Side-chain replacements in a minibinder against a Lachnospiraceae regulator

The target is a putative transcriptional regulator from Lachnospiraceae, or possibly one domain of it. Its site is mostly helical, mixing nonpolar and charged side chains, and includes a short loop.

Target sequence: MTLYKELSRKIKFGILRGDYPPGSRLPSLRVLAEQEKCNQATVKRAMQILGQEHLVSPKHTTGIFVTDDLLLIQRLRYKEQADLTRKLYERLMPLGYSRGEILIMIQECGYGRPV

Starting minibinder, 69 residues: SSEERRQVREMIALIIDFARSGGSDKEAVRKIEEALREAAKKGSPELKEIYRLLLEIFQFSAATRSASQ

Folding the sequences together gives this model.
């Protein structure tokens, strides 16, 4: 369980939810480190992960920016929802719930069908 | 552990009951989110992770709905 993986996931979900709008500038490494109570090396590693997913990119010395690729954001949003559902599935099946029961719960609790 | 599984079953039963009631009641959604938020603060690491996943799924959906307004 590494801090940079947790941080990258936190920021990724912020991007996918719209907390960090497309094309916007993220807080600096120093500001993020202060906000998350971690060192800048951890933040830098988290940004590298997001960069490999094309969610952020550095712009010279101006800062790190959220992608403006709306189709990428939408595609990753659907992928992450499916991944969360799969992870939940794996943890709930040992409790005796069927796949159908879990899918009904998830579908009825506000998860619209992807188009 | 079987006790942790029972606790999760109770939360799942609440969510299933909400889903069977139509699943569109905003007050019921808020109640479930708050129950998940409180549950994610307590328990073993494995139980916290289940509740965190459930909460992330609900928050992800809620944020998408807000963005469409």
């Amino acid at each position: 369980m590494t801090l940079y993986k947790e941080l990258s996931r936190k920021i990724k979900f912020g991007i996918l939810r719209g907390d960090y709008p497309p094309g916007s500038r993220l807080p600096s490494l120093r500001v993020l480190a202060e906000q998350e109570k971690c060192n800048q090396a951890t933040v830098k590693r988290a940004m590298q992960i997001l960069g490999q997913e094309h969610l952020v990119s550095p712009k010279h010395t101006t800062g790190i920016f959220v992608t403006d690729d709306l189709l990428l954001i939408q595609r990753l949003r659907y992928k992450e929802q499916a991944d969360l559902t799969r992870k939940l599935y794996e943890r709930l099946m040992p409790l005796g719930y069927s796949r159908g029961e879990i899918l009904i719960m998830i579908q009825e609790c506000g998860y619209g069908r992807p188009v | 552990s079987s006790e942790e599984r029972r606790q999760v079953r109770e939360m799942i039963a609440l969510i299933i009951d909400f889903a069977r009631s139509g699943g569109s009641d905003k007050e019921a959604v808020r109640k479930i989110e708050e129950a998940l938020r409180e549950a994610a603060k307590k328990g073993s690491p494995e139980l916290k992770e289940i509740y965190r996943l459930l909460l992330e799924i609900f928050q992800f959906s809620a944020a998408t709905r807000s963005a469409s307004q």

All structures and binding effects described here are computed, and none has been measured.

At the start, binder helix 1 meets target Tyr97, Met105 and Cys109. Binder helix 3 runs from target Arg91 and Leu92, past Leu88 and Leu84, to Leu16 and Arg17. Each round makes replacements in the reference, meaning the best design so far, and is judged against it. Replacements always name binder residues.

Round 1. What does Glu46Arg+Ile57Phe do? Prediction: The pair is expected to help, and it becomes the reference. Binder Glu46 only grazes target Arg91, whereas Arg46 rests against target Leu95. At binder position 57, the ring keeps target Leu88 and trades Leu84 and Tyr111 for Ile106 and Cys109. A larger nonpolar group may span this patch better, but either replacement could account for the gain.

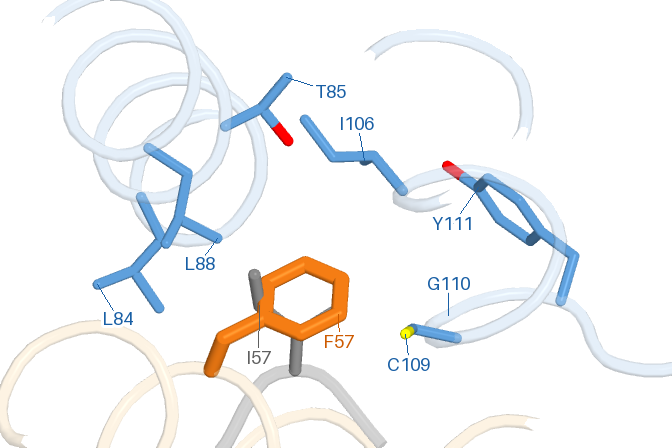
Ile57Phe near target Leu88, Ile106 and Cys109, with the old side chain gray, the new one orange and target residues blue. Dashes in these pictures mark polar contacts in a single prediction; the text counts only contacts that most of the models share.

Round 2. How does Arg20Trp+Leu53Ile+Phe60Trp fare? Prediction: It is expected to hurt, so the reference stands. Binder Trp20 touches target Glu108 but cannot form arginine's salt bridge, and binder Ile53 loses target Arg91. Binder Trp60 gains target Arg17, Arg77 and Tyr111, while binder Arg46 and Ile50 leave target Leu95. The lost charge pair or the shifted packing may outweigh tryptophan's wider reach.

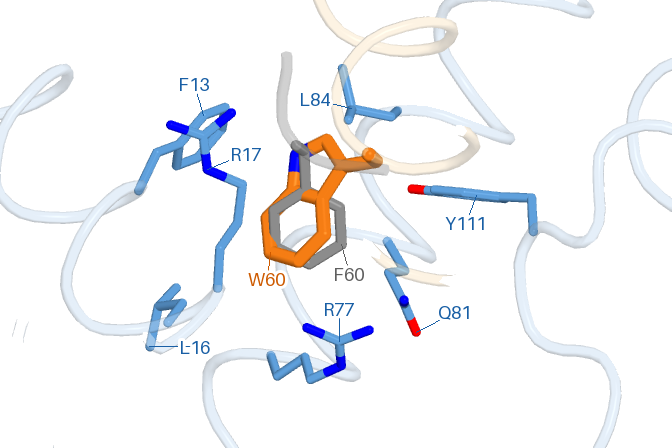
Phe60Trp among target Phe13, Leu16, Arg17, Arg77 and Tyr111.

Round 3. What follows from Arg9Ile+Phe57Ala? Prediction: This is expected to hurt badly and is dropped. Binder Ile9 retains the backbone hydrogen bond to target Tyr97 but gives up the salt bridge to Glu101. Binder Ala57 touches target Tyr111 in place of Leu88, Ile106 and Cys109. A methyl group probably leaves that nonpolar space underfilled, although the missing salt bridge may matter too.

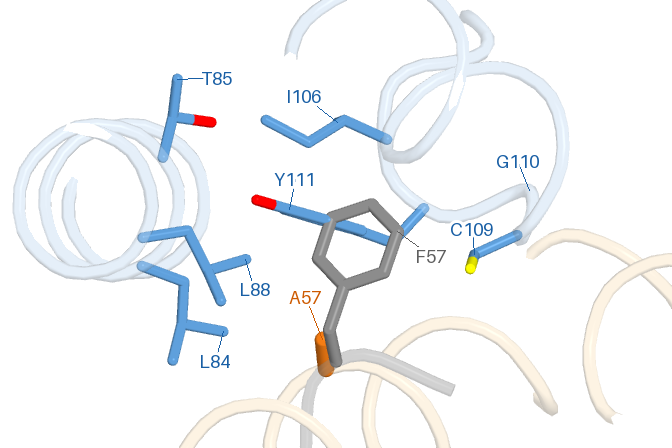
Phe57Ala with target Leu88, Ile106, Cys109 and Tyr111.

Round 4. What about Leu53Lys+Phe60Asn? Prediction: The pair is expected to hurt greatly, and the reference stays. In the reference, binder Leu53 lies against target Lys87, Leu88 and Arg91, and binder Phe60 covers a patch including target Phe13, Leu16 and Leu84. The variant cannot be placed reliably, so its contacts are unknown. Plausibly, lysine is repelled by its positive neighbours and asparagine is too polar for the patch.

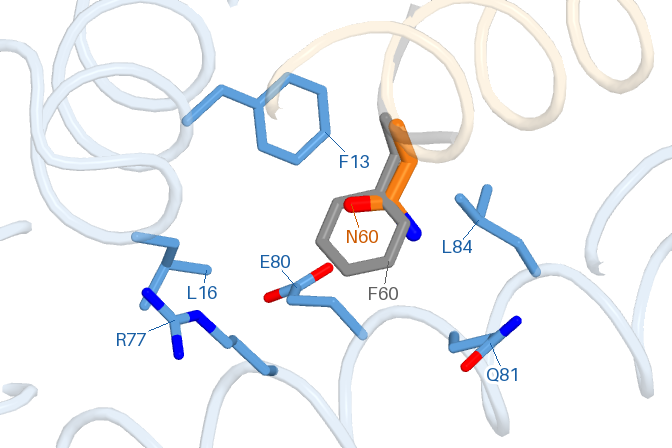
Phe60Asn, overlaid on the reference pose, beside target Phe13, Leu16 and Leu84.

Round 5. How does Val8Glu+Glu56Asn compare? Prediction: It is expected to hurt severely and is set aside. Binder Val8 normally sits against target Leu95 and Tyr97, while binder Glu56 pairs with target Arg9 and touches Leu84. No dependable arrangement emerges for the variant. Burying a charge beside leucine and tyrosine could be costly, and asparagine cannot form a salt bridge, but this round does not separate the effects.

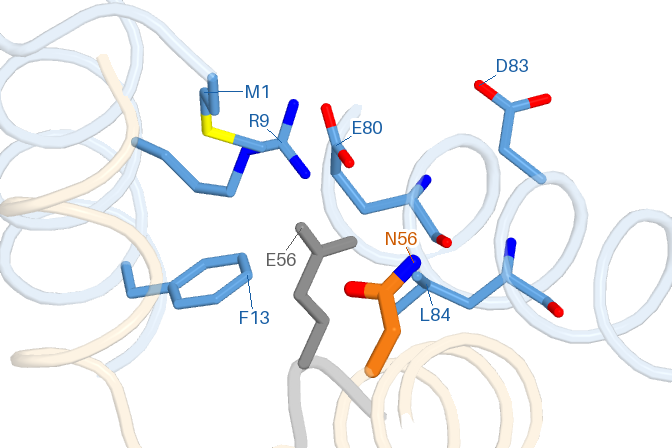
Glu56Asn, superimposed on the reference pose, near target Arg9, Phe13 and Leu84.

Round 6. What happens with Glu56Trp+Arg65Ser? Prediction: Little change is expected, and neither is kept. Binder Trp56 leans on target Arg9 and Leu84, exchanging a salt bridge for surface contact. Binder position 65 only skims the target with either side chain. The salt bridge from position 56 therefore seems dispensable, at least when a large ring takes its place.

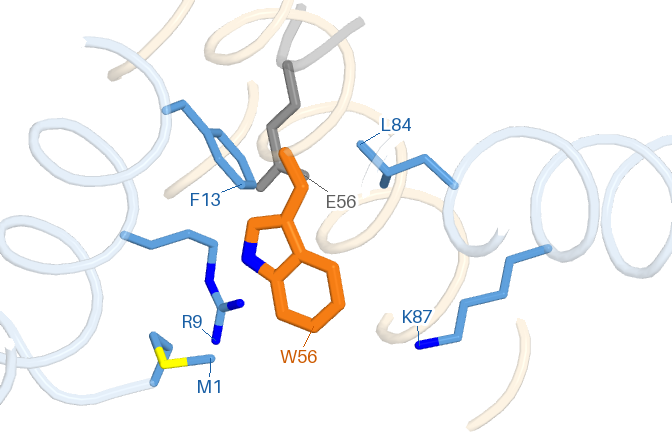
Glu56Trp alongside target Arg9, Phe13 and Leu84.

Round 7. What is the effect of Gly22Trp+Phe57Tyr? Prediction: The pair is expected to be about neutral, leaving the reference in place. In the binder's loop, Gly22 brushes target Arg113, and Trp22 finds no lasting partner. Binder Tyr57 keeps target Leu88 and Ile106, loses Cys109 and adds Gln81 and Gly110. The ring appears to do much the same job with a hydroxyl attached.

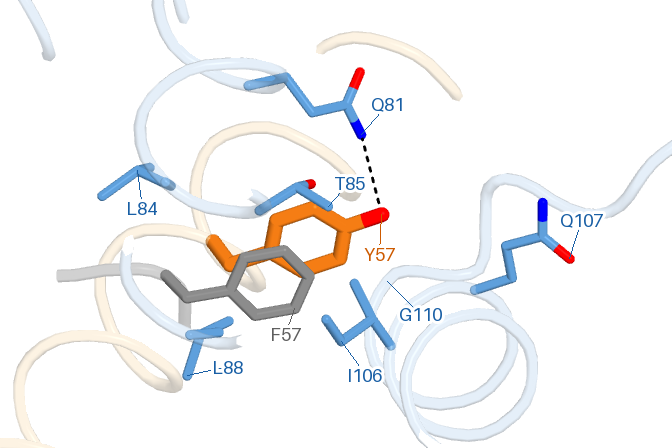
Phe57Tyr amid target Gln81, Leu88, Ile106 and Gly110.

Round 8. Where does Ile12His+Glu49Ile lead? Prediction: It is expected to hurt and is not carried forward. Binder His12 keeps isoleucine's contact with target Met105 and adds hydrogen bonds to its backbone and to Glu108. Binder position 49 touches target Arg91 either way. However, binder Arg9 loses its backbone hydrogen bond to target Tyr97, and binder Arg20 its salt bridge to target Glu108. The new bonds may not repay those losses or the cost of stripping water from histidine.

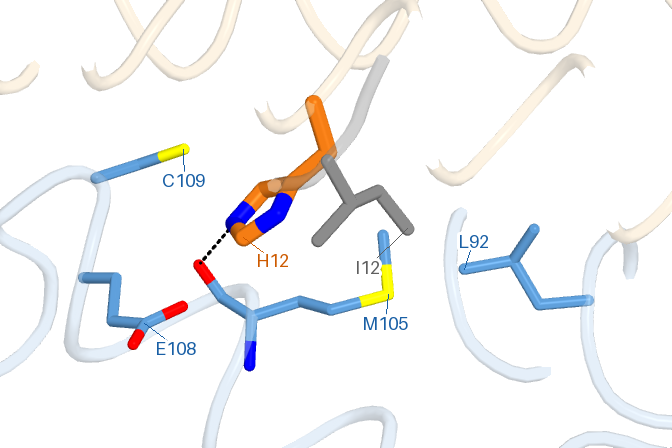
Ile12His next to target Leu92, Met105 and Glu108.

Round 9. What does Glu4Arg+Gly22Glu do? Prediction: These replacements are expected to hurt, so the reference holds. The old side chains make only glancing contact, with target Leu95 and Arg113 respectively, and neither new one settles on the target. Direct contacts thus do not explain the result. The cause may be indirect, since binder Arg20, Arg46 and Ile50 lose their respective links to target Glu108, Leu95 and Leu92.

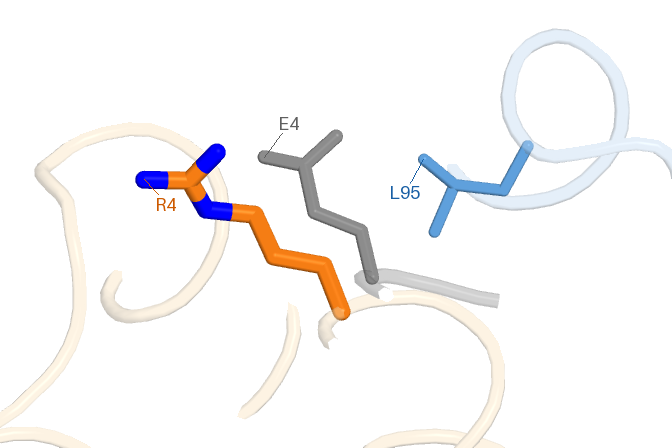
Glu4Arg shown with target Leu95.

Round 10. How does Arg52Leu+Glu56Trp+Ala67Tyr fare? Prediction: It is expected to make little difference and is not adopted. Binder position 52 stays off the target, while Trp56 gives up the salt bridge and meets target Phe13 and Leu84. Binder Tyr67 reaches target Leu70, Gln74 and Arg77, where alanine has no stable contact. Losses elsewhere, including the salt bridge from binder Arg20 to target Glu108, may cancel these gains.

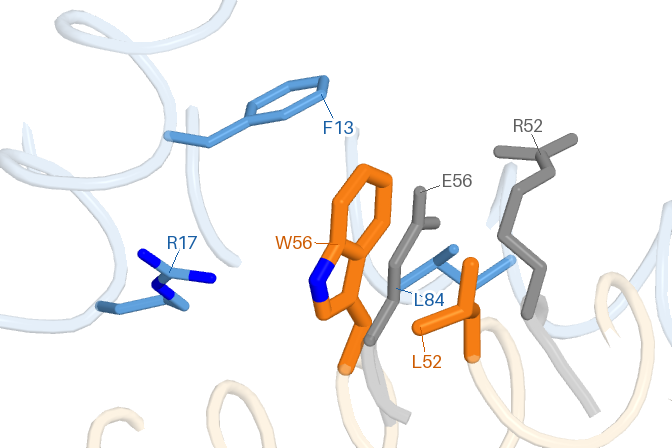
Glu56Trp+Arg52Leu, with the old binder overlaid on the new pose, and target Phe13, Arg17 and Leu84.

Round 11. What comes of Ile12Phe+Gly23Ala? Prediction: No real change is expected, and the reference remains. Binder Phe12 extends beyond target Met105 to Leu92, Ile106 and Cys109, while binder loop position 23 stays clear of the target. The ring suits these nonpolar neighbours, but binder Arg9 and Ile50 lose packing against target Tyr97 and Leu95 respectively, which may offset it.

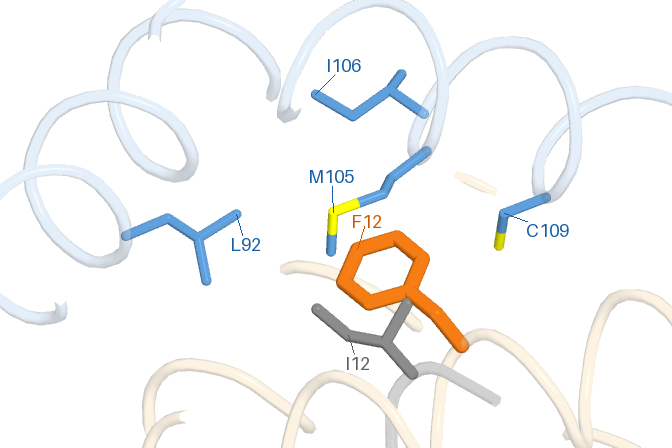
Ile12Phe among target Leu92, Met105, Ile106 and Cys109.

Round 12. What about Ile12Phe+Phe60Ile? Prediction: The pair is expected to help greatly, and both enter the reference. Binder Phe12 makes the same contacts as in round 11. Binder Ile60 keeps target Phe13, Leu16 and Gln81, exchanging Glu80 and Leu84 for Arg17 and Arg77. Nearby, binder Ser61 gains a hydrogen bond to target Gln81, and binder Thr64 a backbone hydrogen bond to target Gln74. Since Phe12 brings no gain in round 11, Ile60 is the likelier cause, alone or in concert with it. Its compact shape may seat helix 3 better.

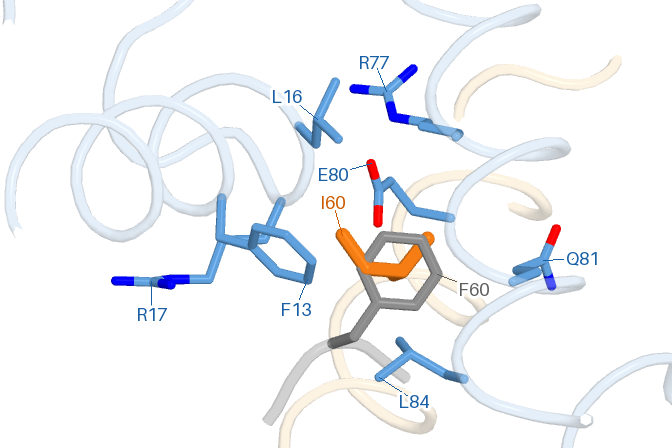
Phe60Ile surrounded by target Phe13, Leu16, Arg17, Arg77 and Gln81.

Round 13. How does Arg5Lys+Ala19Phe+Thr64Ile compare? Prediction: It is expected to help, and all three are carried forward. Binder Lys5 preserves arginine's hydrogen bonds with target Gly96 and Tyr97 and its salt bridge to Glu101, and also nestles against Gly96. Binder Phe19 turns a faint touch on target Cys109 into steady contact. Binder Ile64 gives up threonine's hydrogen bond to target Gln81 but lies along Arg77, Tyr78 and Gina81's side of the helix. Added nonpolar surface may explain the gain, though no single replacement can be credited.

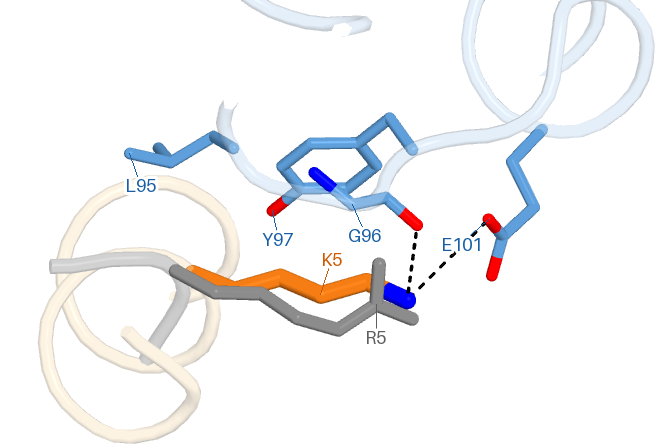
Arg5Lys beside target Gly96, Tyr97 and Glu101.

Round 14. What happens with Glu4Arg+Leu53Phe? Prediction: The pair is expected neither to help nor to hurt, so it is left out. Binder Arg4 largely withdraws from target Leu95. Binder Phe53 adds target Leu84 and Arg91 to leucine's contacts with Lys87 and Leu88. Meanwhile binder Val8 and Ile16 lose target Leu95 and Met105, so a gain on helix 3 may be balanced by losses on helix 1.

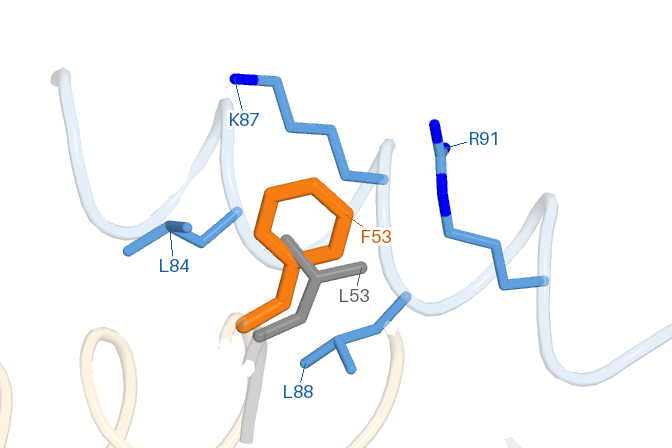
Leu53Phe with target Leu84, Lys87, Leu88 and Arg91.

Round 15. What follows from Glu4Met+Arg9Gln+Phe19Ile? Prediction: This set is expected to hurt and is discarded. Binder Met4 still touches target Leu95, and binder Ile19 keeps target Cys109 while adding Gly112. Binder Gln9 holds on to target Tyr97, but both it and binder Lys5 now lack salt bridges to target Glu101. Leaving that carboxylate unpaired is a plausible cause, consistent with round 3 but isolated in neither.

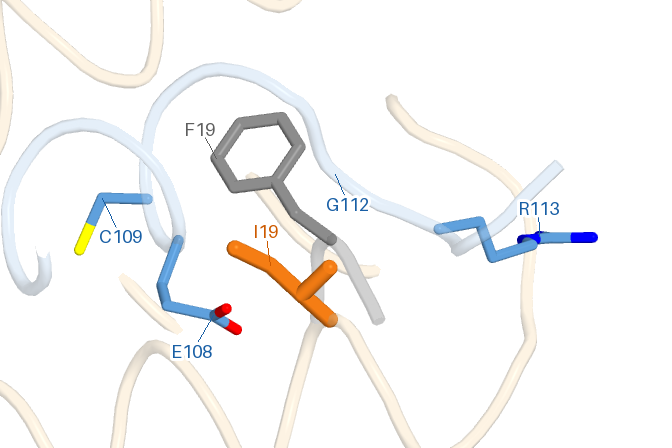
Phe19Ile, with the old binder superimposed on the new pose, near target Glu108, Cys109 and Gly112.

Round 16. What is the effect of Glu49Phe+Ile64Tyr? Prediction: It is expected to hurt a great deal, and the reference stands. Binder Phe49 contacts target Arg91 more fully than glutamate does. Binder Tyr64 retains target Arg77, Tyr78 and Gln81 but loses the backbone hydrogen bond to Gln74, and binder Val8, Ile16 and Ile60 also shed contacts. The bulkier rings may shift the binder, though the contacts only partly explain so large a setback.

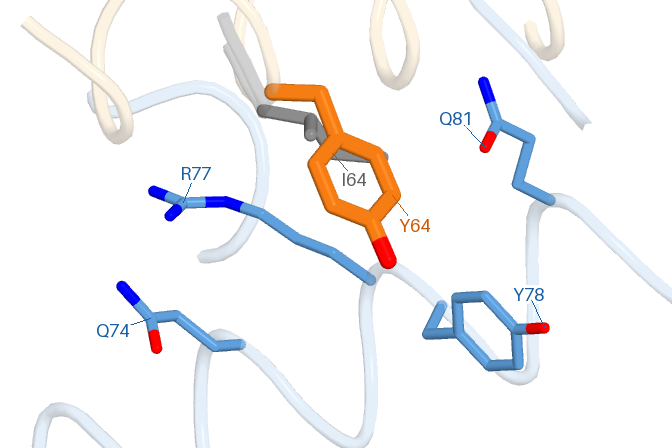
Ile64Tyr next to target Gln74, Arg77, Tyr78 and Gln81.

Round 17. What does Gln59Asp+Ser68Pro do? Prediction: Essentially no change is expected, and neither is kept. Binder Asp59 touches target Arg17 as glutamine does, with no salt bridge despite the opposite charges. Binder Pro68 loses serine's hydrogen bond to target Gln74, suggesting that this bond near the chain's end matters little.

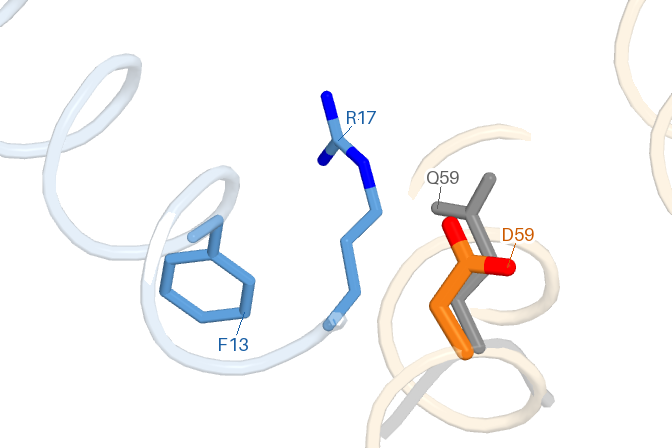
Gln59Asp alongside target Phe13 and Arg17.

The best design overall comes from round 13 and carries Arg5Lys+Ile12Phe+Ala19Phe+Glu46Arg+Ile57Phe+Phe60Ile+Thr64Ile. Together these are expected to help greatly relative to the start, and the interface is modelled with confidence.

Final sequence: SSEEKRQVREMFALIIDFFRSGGSDKEAVRKIEEALREAAKKGSPRLKEIYRLLLEFFQISAAIRSASQ

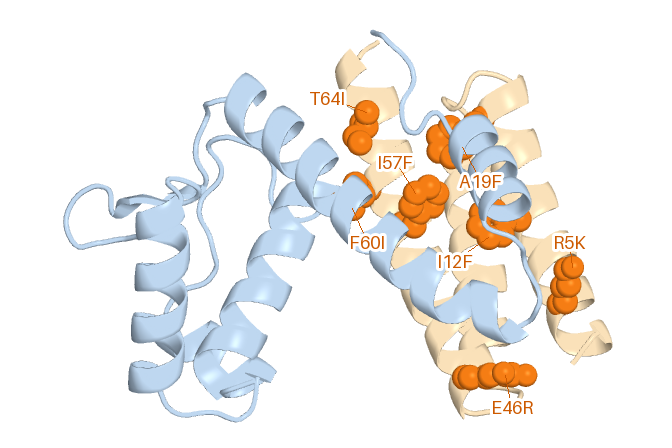
The whole final complex, with the target pale blue, the binder pale orange and side chains that differ from the start as orange spheres.

Against this target, the predictions favor a nonpolar face on helix 3 with carefully matched sizes. Binder position 57 suits phenylalanine or tyrosine between target Leu88 and Ile106, and position 53 accepts leucine or phenylalanine. Isoleucine features in the best design at binder position 60, against target Phe13 and Leu16, and at position 64, against target Tyr78.

On helix 1, the predictions favor nonpolar residues at binder positions 8, 12 and 19, facing target Leu95, Met105 and Cys109. Positive side chains border them, with binder positions 5 and 9 pairing with target Glu101 and, less decisively, position 20 with target Glu108.

Because replacements come in groups, the warnings are inferences. The predictions disfavor shrinking binder position 57 to alanine, putting polar or charged groups at 8, 12, 53 or 60, removing the charge at 9, and enlarging 60 to tryptophan or 64 to tyrosine. They favor side chains that fit while keeping both helices seated on the target.